The target is a cupin from Mycoplasmatota, a member of a protein superfamily built on a small β-barrel. The binding site is the edge of a β-sheet and the loops around it, and the binder is a 71-residue minibinder.

Target sequence: MINDIEIIKNLFLDQNEIKKLNSSYQGRELFEPIFNKNQQKIEVIHSFNAQTDWIINNTIEFVILLKGSGTLQNAQNNFYKINQGNLIKINPFTKHKVVQTSKYALWLAIHLGGDDVKS

Starting binder sequence: REDPDYRVLVFRDDDGTRYRMFVPLGGRISPRERANFERMYAIIERLLAEGRLRASPEDIEEVRRAYRRLQ

Computed backbone of the complex, before any changes:
Amino acid sequence: MINDIEIIKNLFLDQNEIKKLNSSYQGRELFEPIFNKNQQKIEVIHSFNAQTDWIINNTIEFVILLKGSGTLQNAQNNFYKINQGNLIKINPFTKHKVVQTSKYALWLAIHLGGDDVKS
Amino acid sequence: REDPDYRVLVFRDDDGTRYRMFVPLGGRISPRERANFERMYAIIERLLAEGRLRASPEDIEEVRRAYRRLQ
């Protein structure tokens, strides 16, 4: 039997874990790196009634909202309500911020450095 | 090096904006990755020259080294 498939983790936290993290991260986000190689980054983001500073990346970012809700704002004051199951793309050099999230929100973020590099 | 590697650095300007930058550490880099790096590099150097960037000398030198390697 070949064992070449690996379950890395379950991204969903139980309620006790969420309560513990909320006491420490209220209003903020906790970033959990999953993969960081070959100009690619995968990270899990836990948000707790969160707001962020303005952010500008030099990468393409795909973000999936797995639980909860959030609202993003761009530099032109456009607001984007993100609901569970939404997949969004944030292009490089897009100035944005998180305006608010639900009490708990779970995001999976994938950063790509370029579209023509192979690993 | 056969494949490029990178480091993520974060710089802040005087308004609190975070500039999150993938900095190549060697090896091959795609034209798109190079363009995105060089565009952010130009922004960071402009902010530094204007006195609007908070960054450690070590991080600035790392970015400058990466830029020089690509020339």
């Amino acid at each position: 039997m070949i064992n070449d498939i690996e379950i890395i983790k379950n991204l969903f936290l139980d309620q006790n874990e969420i309560k513990k993290l909320n006491s420490s991260y209220q209003g903020r986000e906790l970033f959990e790196p999953i993969f960081n190689k070959n100009q690619q980054k995968i990270e899990v983001i836990h948000s707790f009634n969160a707001q962020t500073d303005w952010i500008i990346n030099n990468t393409i970012e795909f973000v999936i909202l797995l639980k909860g809700s959030g609202t993003l704002q761009n530099a032109q004051n456009n607001f984007y309500k993100i609901n569970q199951g939404n997949l969004i793309k944030i292009n490089p050099f897009t100035k944005h911020k998180v305006v608010q999230t639900s009490k708990y929100a779970l995001w999976l973020a994938i950063h790509l450095g370029g579209d023509d590099v192979k690993s | 090096r056969e494949d490029p590697d990178y480091r993520v650095l974060v710089f802040r300007d005087d308004d609190g904006t975070r500039y999150r930058m993938f900095v190549p550490l060697g090896g091959r880099i795609s034209p798109r990755e190079r363009a995105n790096f060089e565009r952010m590099y130009a922004i960071i150097e402009r902010l530094l020259a204007e006195g609007r960037l908070r960054a450690s000398p070590e991080d600035i030198e790392e970015v400058r080294r990466a830029y020089r390697r690509l020339q």

In the starting design, the binder's second strand pairs with the backbone of target W54, I56 and N58. Its first strand meets the turn from target N36 to Q40, and its first helix lies across target F93 and the loop from G113 to D115. All structures here are computed, and the effect of each swap is judged from calculated interface scores, not from experiments. Each mutant is built on the current lead, which is initially the starting design.

## Mutant 1: T17->V

T17->V is predicted to be neutral. On the binder's second strand, threonine rests against target W54 and I56, and valine does the same. The two side chains have similar branched shapes, which suggests that the hydroxyl adds little here. A new backbone hydrogen bond from binder D3 to target K37 brings no evident gain, and T17 stays.

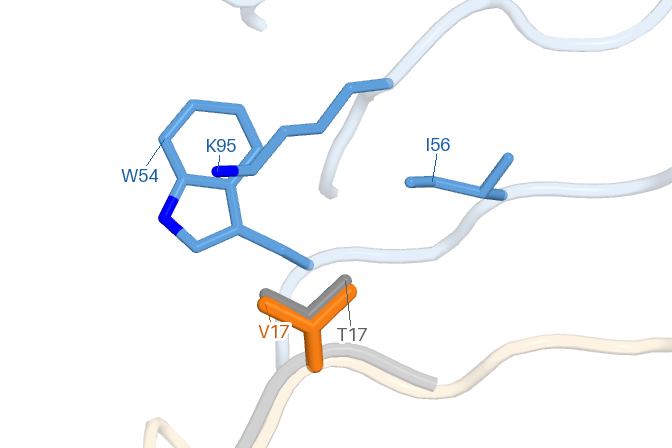
T17->V beside target W54, I56 and K95, with the old side chain in gray, the new one in orange and target residues in blue. Throughout, dashed lines are the polar contacts of just the one model drawn; the text goes by what most predictions agree on, which may be fewer bonds.

## Mutant 2: P31->N

With P31->N, the modelled interaction is essentially unchanged. The position lies in the binder's first helix, where neither proline nor asparagine makes a lasting contact with the target. The swap is not kept.

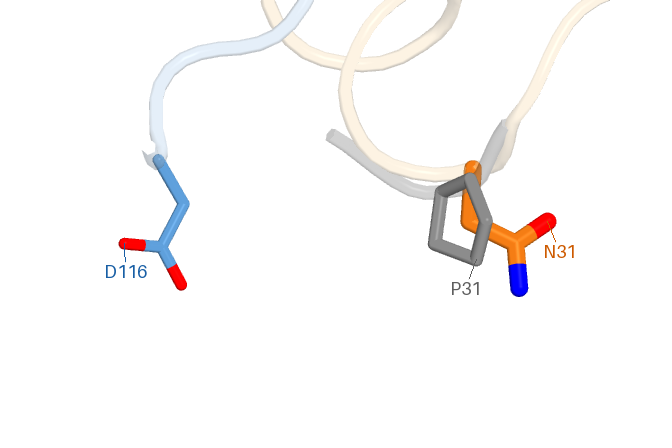
P31->N near target D116.

## Mutant 3: R1->S and R18->Q

The mutant carrying R1->S and R18->Q is superior by the score. Binder position 1, at the start of the chain, does not engage the target before or after. On the second strand, Q18 keeps the backbone hydrogen bonds to target W54 and I56 and adds packing against I55, while binder R20 loses its salt bridge to target E43.

The added packing may help, as may the removal of positive charge, but neither swap is tested alone. Both go into the current lead.

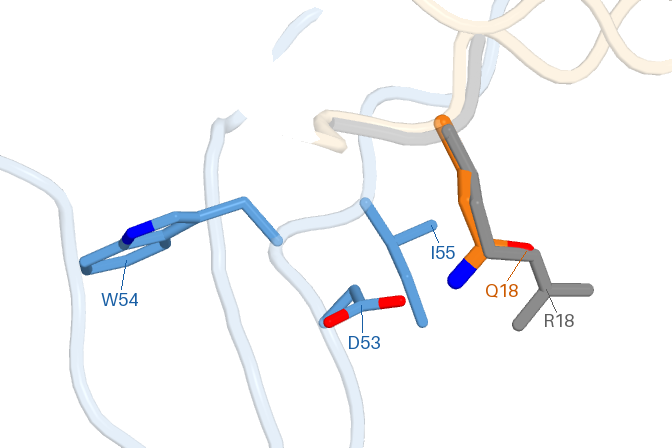
R18->Q with target D53, W54 and I55.

## Mutant 4: F22->L and R39->I

When F22->L is combined with R39->I, the modelled interface deteriorates. F22, on the binder's second strand, fits among target Q39, K41, T59, H111 and G113. Leucine keeps the backbone hydrogen bond to target N58 but no longer reaches K41, H111 or G113. In the helix, binder I39 touches target F93 as arginine does, although binder I43 loses its contact with that ring.

A pocket left underfilled without the broad aromatic ring is a plausible cause, but the helix swap may contribute. Neither is carried forward.

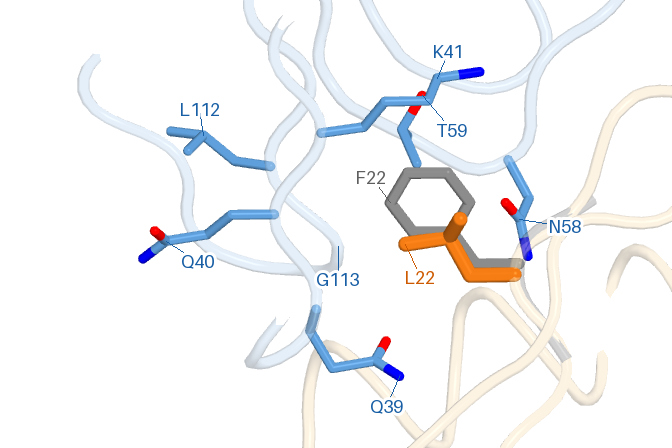
F22->L among target Q39, K41, N58, T59 and G113.

## Mutant 5: R20->W

The R20->W mutant is expected to be a weaker binder. In the current lead, this second-strand arginine lies against target I55 and pairs through its backbone with I56 and N58. Tryptophan preserves those contacts and also reaches target F31 and N57, while binder F22 loses touch with target G113.

Extra contact need not mean a better fit: the rigid indole may suit this space less well than a flexible, charged side chain. R20 is retained.

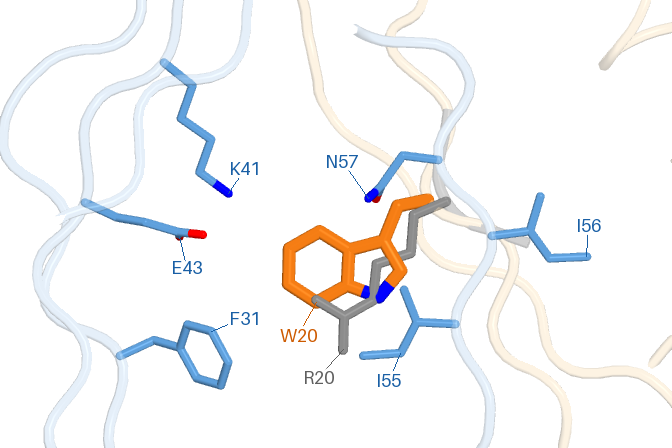
R20->W with target F31, K41, E43, I55 and N57.

## Mutant 6: Y19->W

Y19->W leaves the design about level by the score. Either aromatic ring leans on target I56 from the second strand, so the larger one finds no new partner. The salt bridge from binder R20 to target E43 returns, while binder Y6 and F22 give up some packing. The current lead keeps tyrosine.

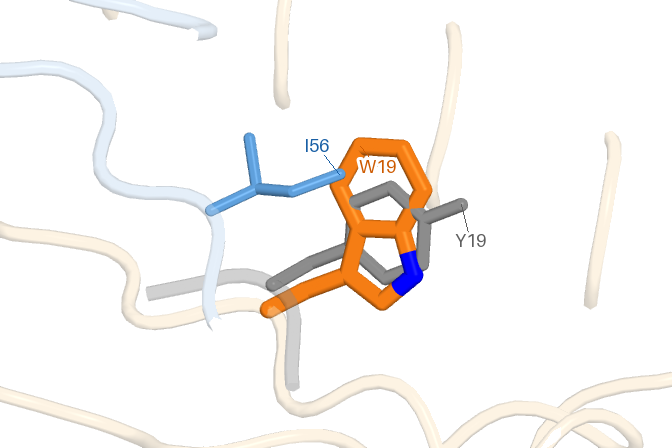
Y19->W next to target I56.

## Mutant 7: Y6->F

The modelled interaction gets stronger with Y6->F. On the binder's first strand, tyrosine packs against target N36, K37 and Q39 and forms hydrogen bonds with target N36 and the backbone of Q40. Phenylalanine keeps the packing and loses the hydrogen bonds.

The contacts alone do not explain the gain. One possibility is that these bonds fail to repay the cost of stripping water from the hydroxyl, so that a plain ring suits the turn better. F6 joins the current lead.

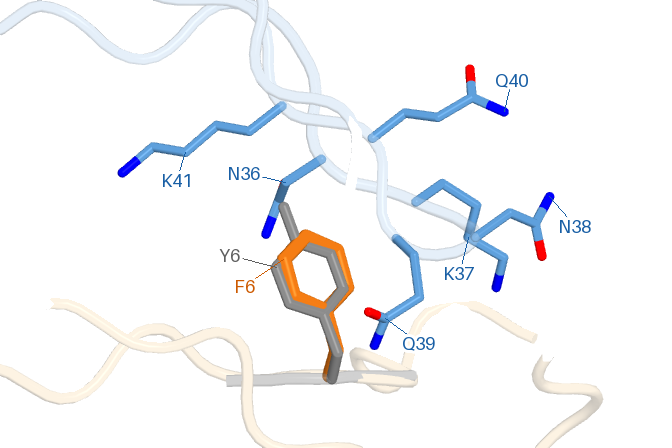
Y6->F beside target N36, K37, Q39 and Q40.

## Mutant 8: E33->F

E33->F has little effect on the modelled interface. From the first helix, glutamate touches target Q39, G113 and G114, whereas phenylalanine touches only Q39 and G113. Elsewhere, binder D5 and F6 shift their contacts along the target's turn, and binder N36 loses a hydrogen bond to the backbone of target G113. Gains and losses appear to cancel, and E33 remains.

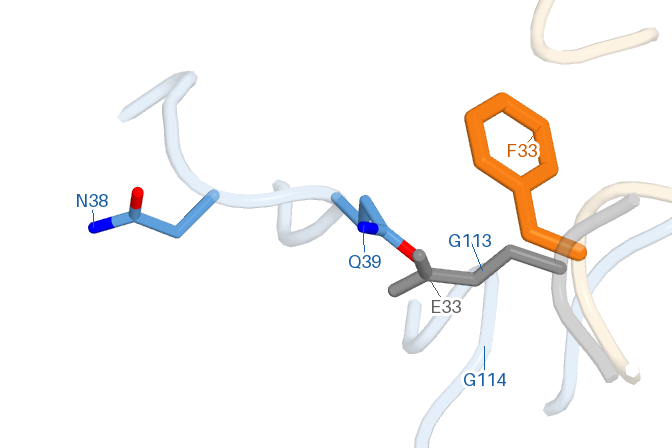
E33->F with target N38, Q39, G113 and G114.

## Mutant 9: R32->T

R32->T is predicted to be beneficial. Arginine, in the first helix, lies against target G114 and D115 and forms a salt bridge with D115. Threonine keeps the G114 contact and instead hydrogen bonds to target D116 through both its side chain and its backbone.

The preceding binder loop now engages the target's C-terminal tail as well. Binder S30 hydrogen bonds to target D116, while binder R28 packs against target S119 and binder I29 pairs with its backbone. The short polar side chain probably lets the tail settle closer, which would outweigh the lost salt bridge. T32 is carried forward.

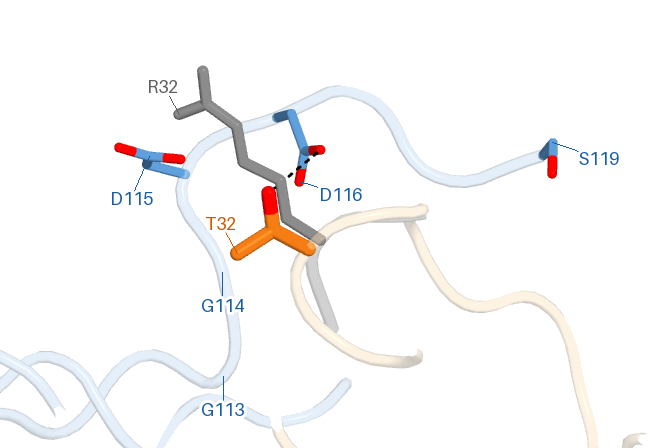
R32->T with target G114, D115, D116 and S119.

## Mutant 10: N36->M

Swapping binder N36->M makes the modelled interface deteriorate sharply. This first-helix asparagine sits against target N58 and F93. Methionine touches both and extends to target P92, while binder F22 loses its contact with target G113.

These modest changes do not account for so large a drop. The site may need a compact polar residue, since the asparagine also hydrogen bonds to the backbone of target G113 in some models, though not in the current lead. The swap is discarded.

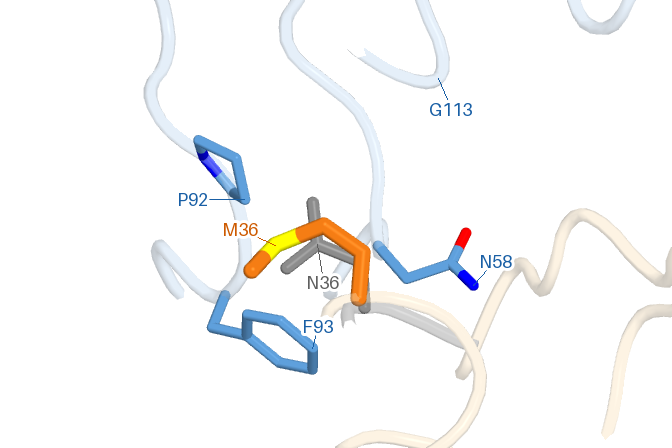
Binder N36->M among target N58, P92, F93 and G113.

## Mutant 11: R20->Q

R20->Q is inferior by the score. Glutamine maintains the strand pairing and adds hydrogen bonds to target K41 and N57. However, neither it nor binder Q18 now packs against target I55, and binder R28 and I29 let go of target S119.

With both tryptophan and glutamine falling short, arginine's combination of reach and positive charge seems to matter. Nearby target E43 could be the reason, although that salt bridge appears in only some models. R20 stays.

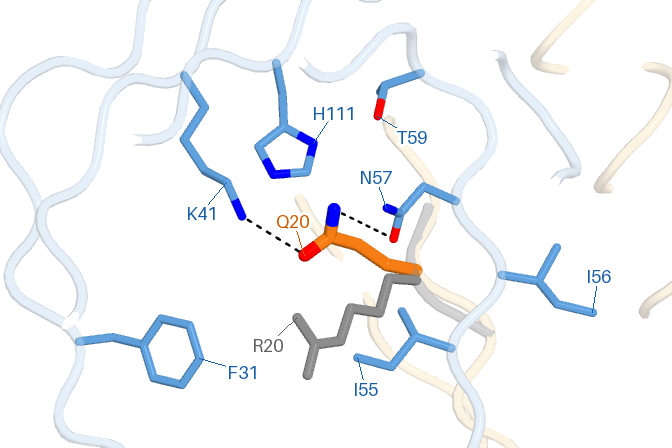
R20->Q with target K41, I55, I56 and N57.

## Mutant 12: E33->L

With E33->L, the modelled interaction gets weaker. In the current lead, binder E33 packs against target Q39 and G113 and now also forms a salt bridge with K118 in the tail. Leucine retains the packing and adds a backbone hydrogen bond to G113, but it cannot pair with the lysine. Binder F22 and R28 also lose contacts.

Loss of the salt bridge would explain the contrast with the neutral E33->F, made on a design that has no such bridge to lose. The two replacements also differ in shape, so this remains an inference. Glutamate is kept.

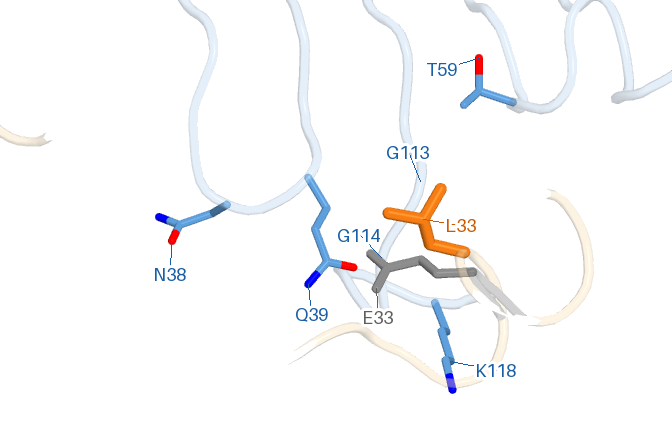
E33->L near target Q39, G113 and K118.

## Mutant 13: M21->H

M21->H is predicted to be deleterious. Both side chains only graze target N58 from the second strand, so direct contact offers no explanation. Neighbouring binder F22 loses target Q39 and G113, and binder I29 loses its backbone pairing with target S119. Methionine may support the binder's own packing in a way that the more polar histidine cannot. The current lead is unchanged.

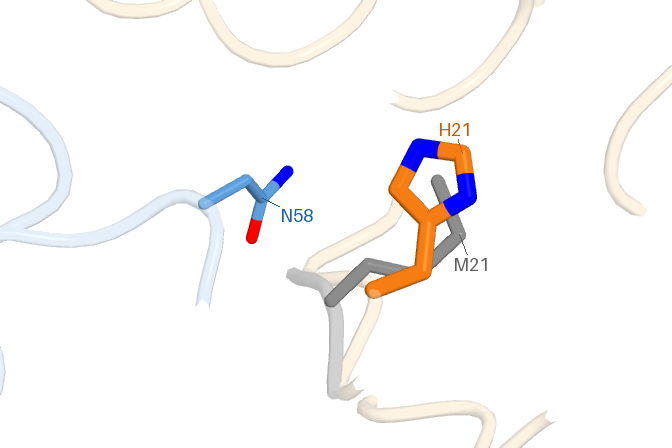
M21->H beside target N58.

## Mutant 14: Q18->L

The Q18->L mutant is expected to bind about as well as the current lead. Side-chain packing moves from target I55 to D53, while the backbone hydrogen bonds to W54 and I56 persist. Arginine, glutamine and leucine all support this pairing, which suggests that the position works mainly through its backbone. Q18 stays in place.

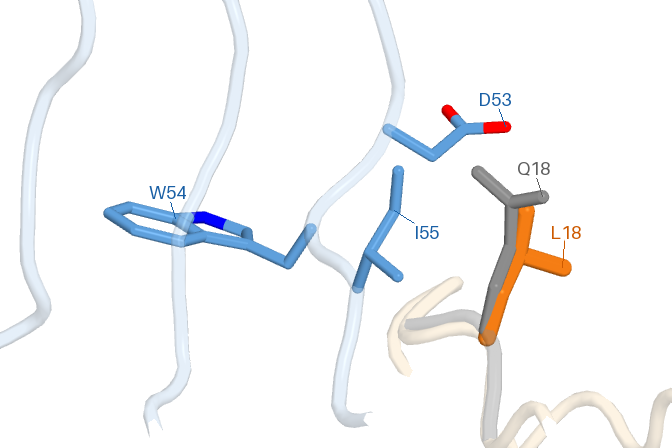
Q18->L with target D53, W54 and I55.

## Mutant 15: P31->H

P31->H is neither superior nor inferior by the score. With the tail now alongside the helix, proline brushes target D116 and V117. Histidine makes a backbone hydrogen bond to D116, plausibly because it has the amide hydrogen that proline lacks. The loss of proline's rigidity may offset that bond, and the swap is not adopted.

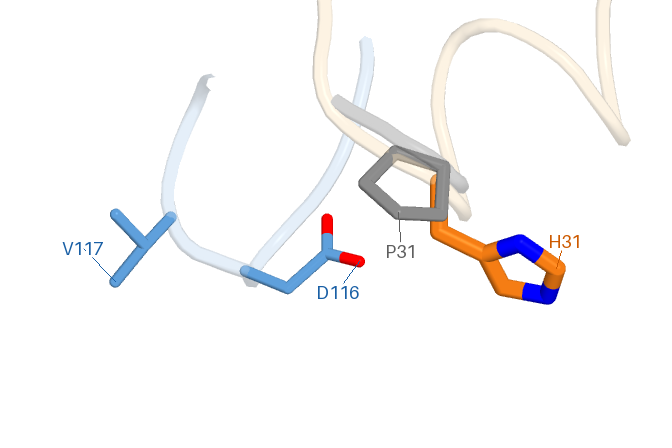
P31->H near target D116 and V117.

## Mutant 16: V8->L and P31->F

Together, V8->L and P31->F make the modelled interaction much weaker. On the first strand, valine and leucine both have only marginal contact with target K41. Binder F31 gains the backbone hydrogen bond to target D116 seen with histidine. Meanwhile, binder F22 loses target Q39 and G113, and binder I29 no longer pairs with target S119.

Binder position 31 tolerates asparagine and histidine, which casts some suspicion on the leucine, a poorer strand former than valine. A large hydrophobic ring beside the tail could also be responsible, and this mutant cannot separate the two. Both swaps are dropped.

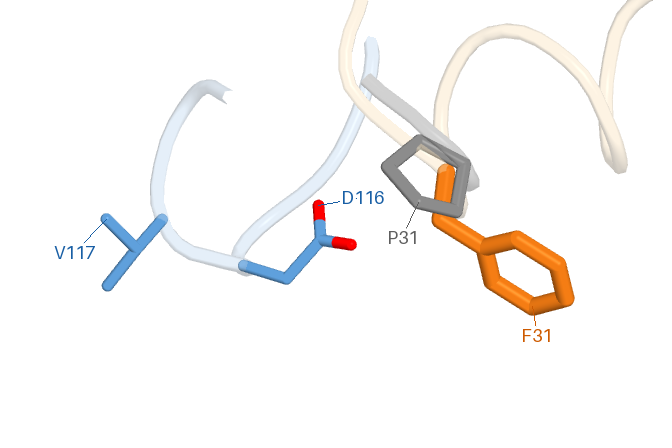
P31->F near target D116 and V117.

## Mutant 17: T17->M and Y19->A

The pair T17->M and Y19->A is predicted to be deleterious. On the second strand, methionine keeps threonine's contacts with target W54 and I56 and extends to K95. Alanine scarcely reaches target I56, against which the tyrosine ring rests, and binder I29 again loses its pairing with target S119. Uncovering the hydrophobic I56 is a likely cost, though neither swap is isolated. Neither is kept.

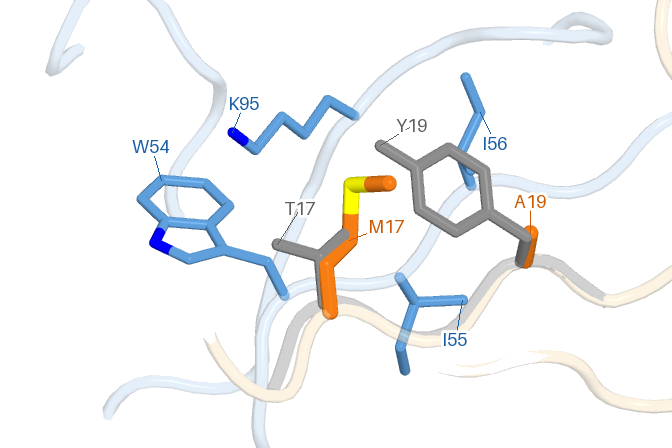
T17->M and Y19->A with target W54, I55, I56 and K95.

## The final design

The best design is mutant 9, which carries R1->S, Y6->F, R18->Q and R32->T. It is far superior to the starting design by the score, and its interface is predicted with confidence.

Final binder sequence: SEDPDFRVLVFRDDDGTQYRMFVPLGGRISPTERANFERMYAIIERLLAEGRLRASPEDIEEVRRAYRRLQ

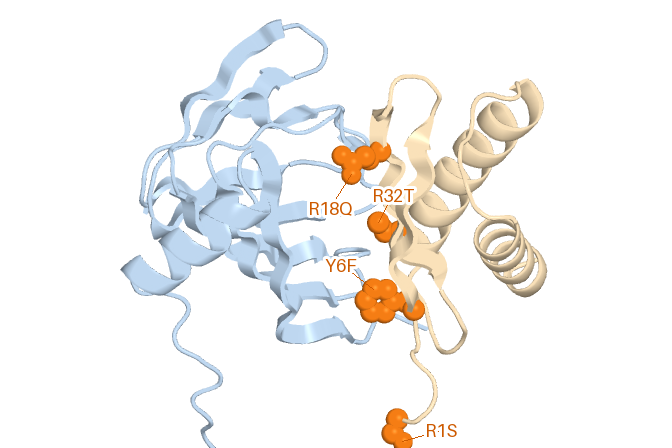
The whole final complex, with the target in pale blue, the binder in pale orange and the side chains that differ from the start as orange spheres.

## What this target wants from a binder

The predictions favor a strand that hydrogen bonds to target W54, I56 and N58 through the backbone of binder positions 18, 20 and 22. Along it, they favor threonine or valine at 17, an aromatic ring at 19 over target I56, arginine at 20, methionine at 21, and phenylalanine at 22 in the pocket by target K41, T59 and H111. Position 18 accepts glutamine or leucine. On the first strand, position 6 does better with phenylalanine than with tyrosine.

In the helix, binder N36, R39, M40 and I43 cover target F93, with compact, polar asparagine strongly preferred to methionine at 36. The target's tail is held by the loop at binder positions 28 to 30, by a small hydroxyl-bearing residue at 32 facing target D116, and by an acidic residue at 33 facing target K118.

The predictions argue against replacing binder R20 with tryptophan or glutamine, putting histidine at 21, or removing the charge at 33 once the tail is engaged. Smaller side chains at 19 or 22, and leucine at 8 together with phenylalanine at 31, also look unfavorable, although that evidence comes only from double mutants.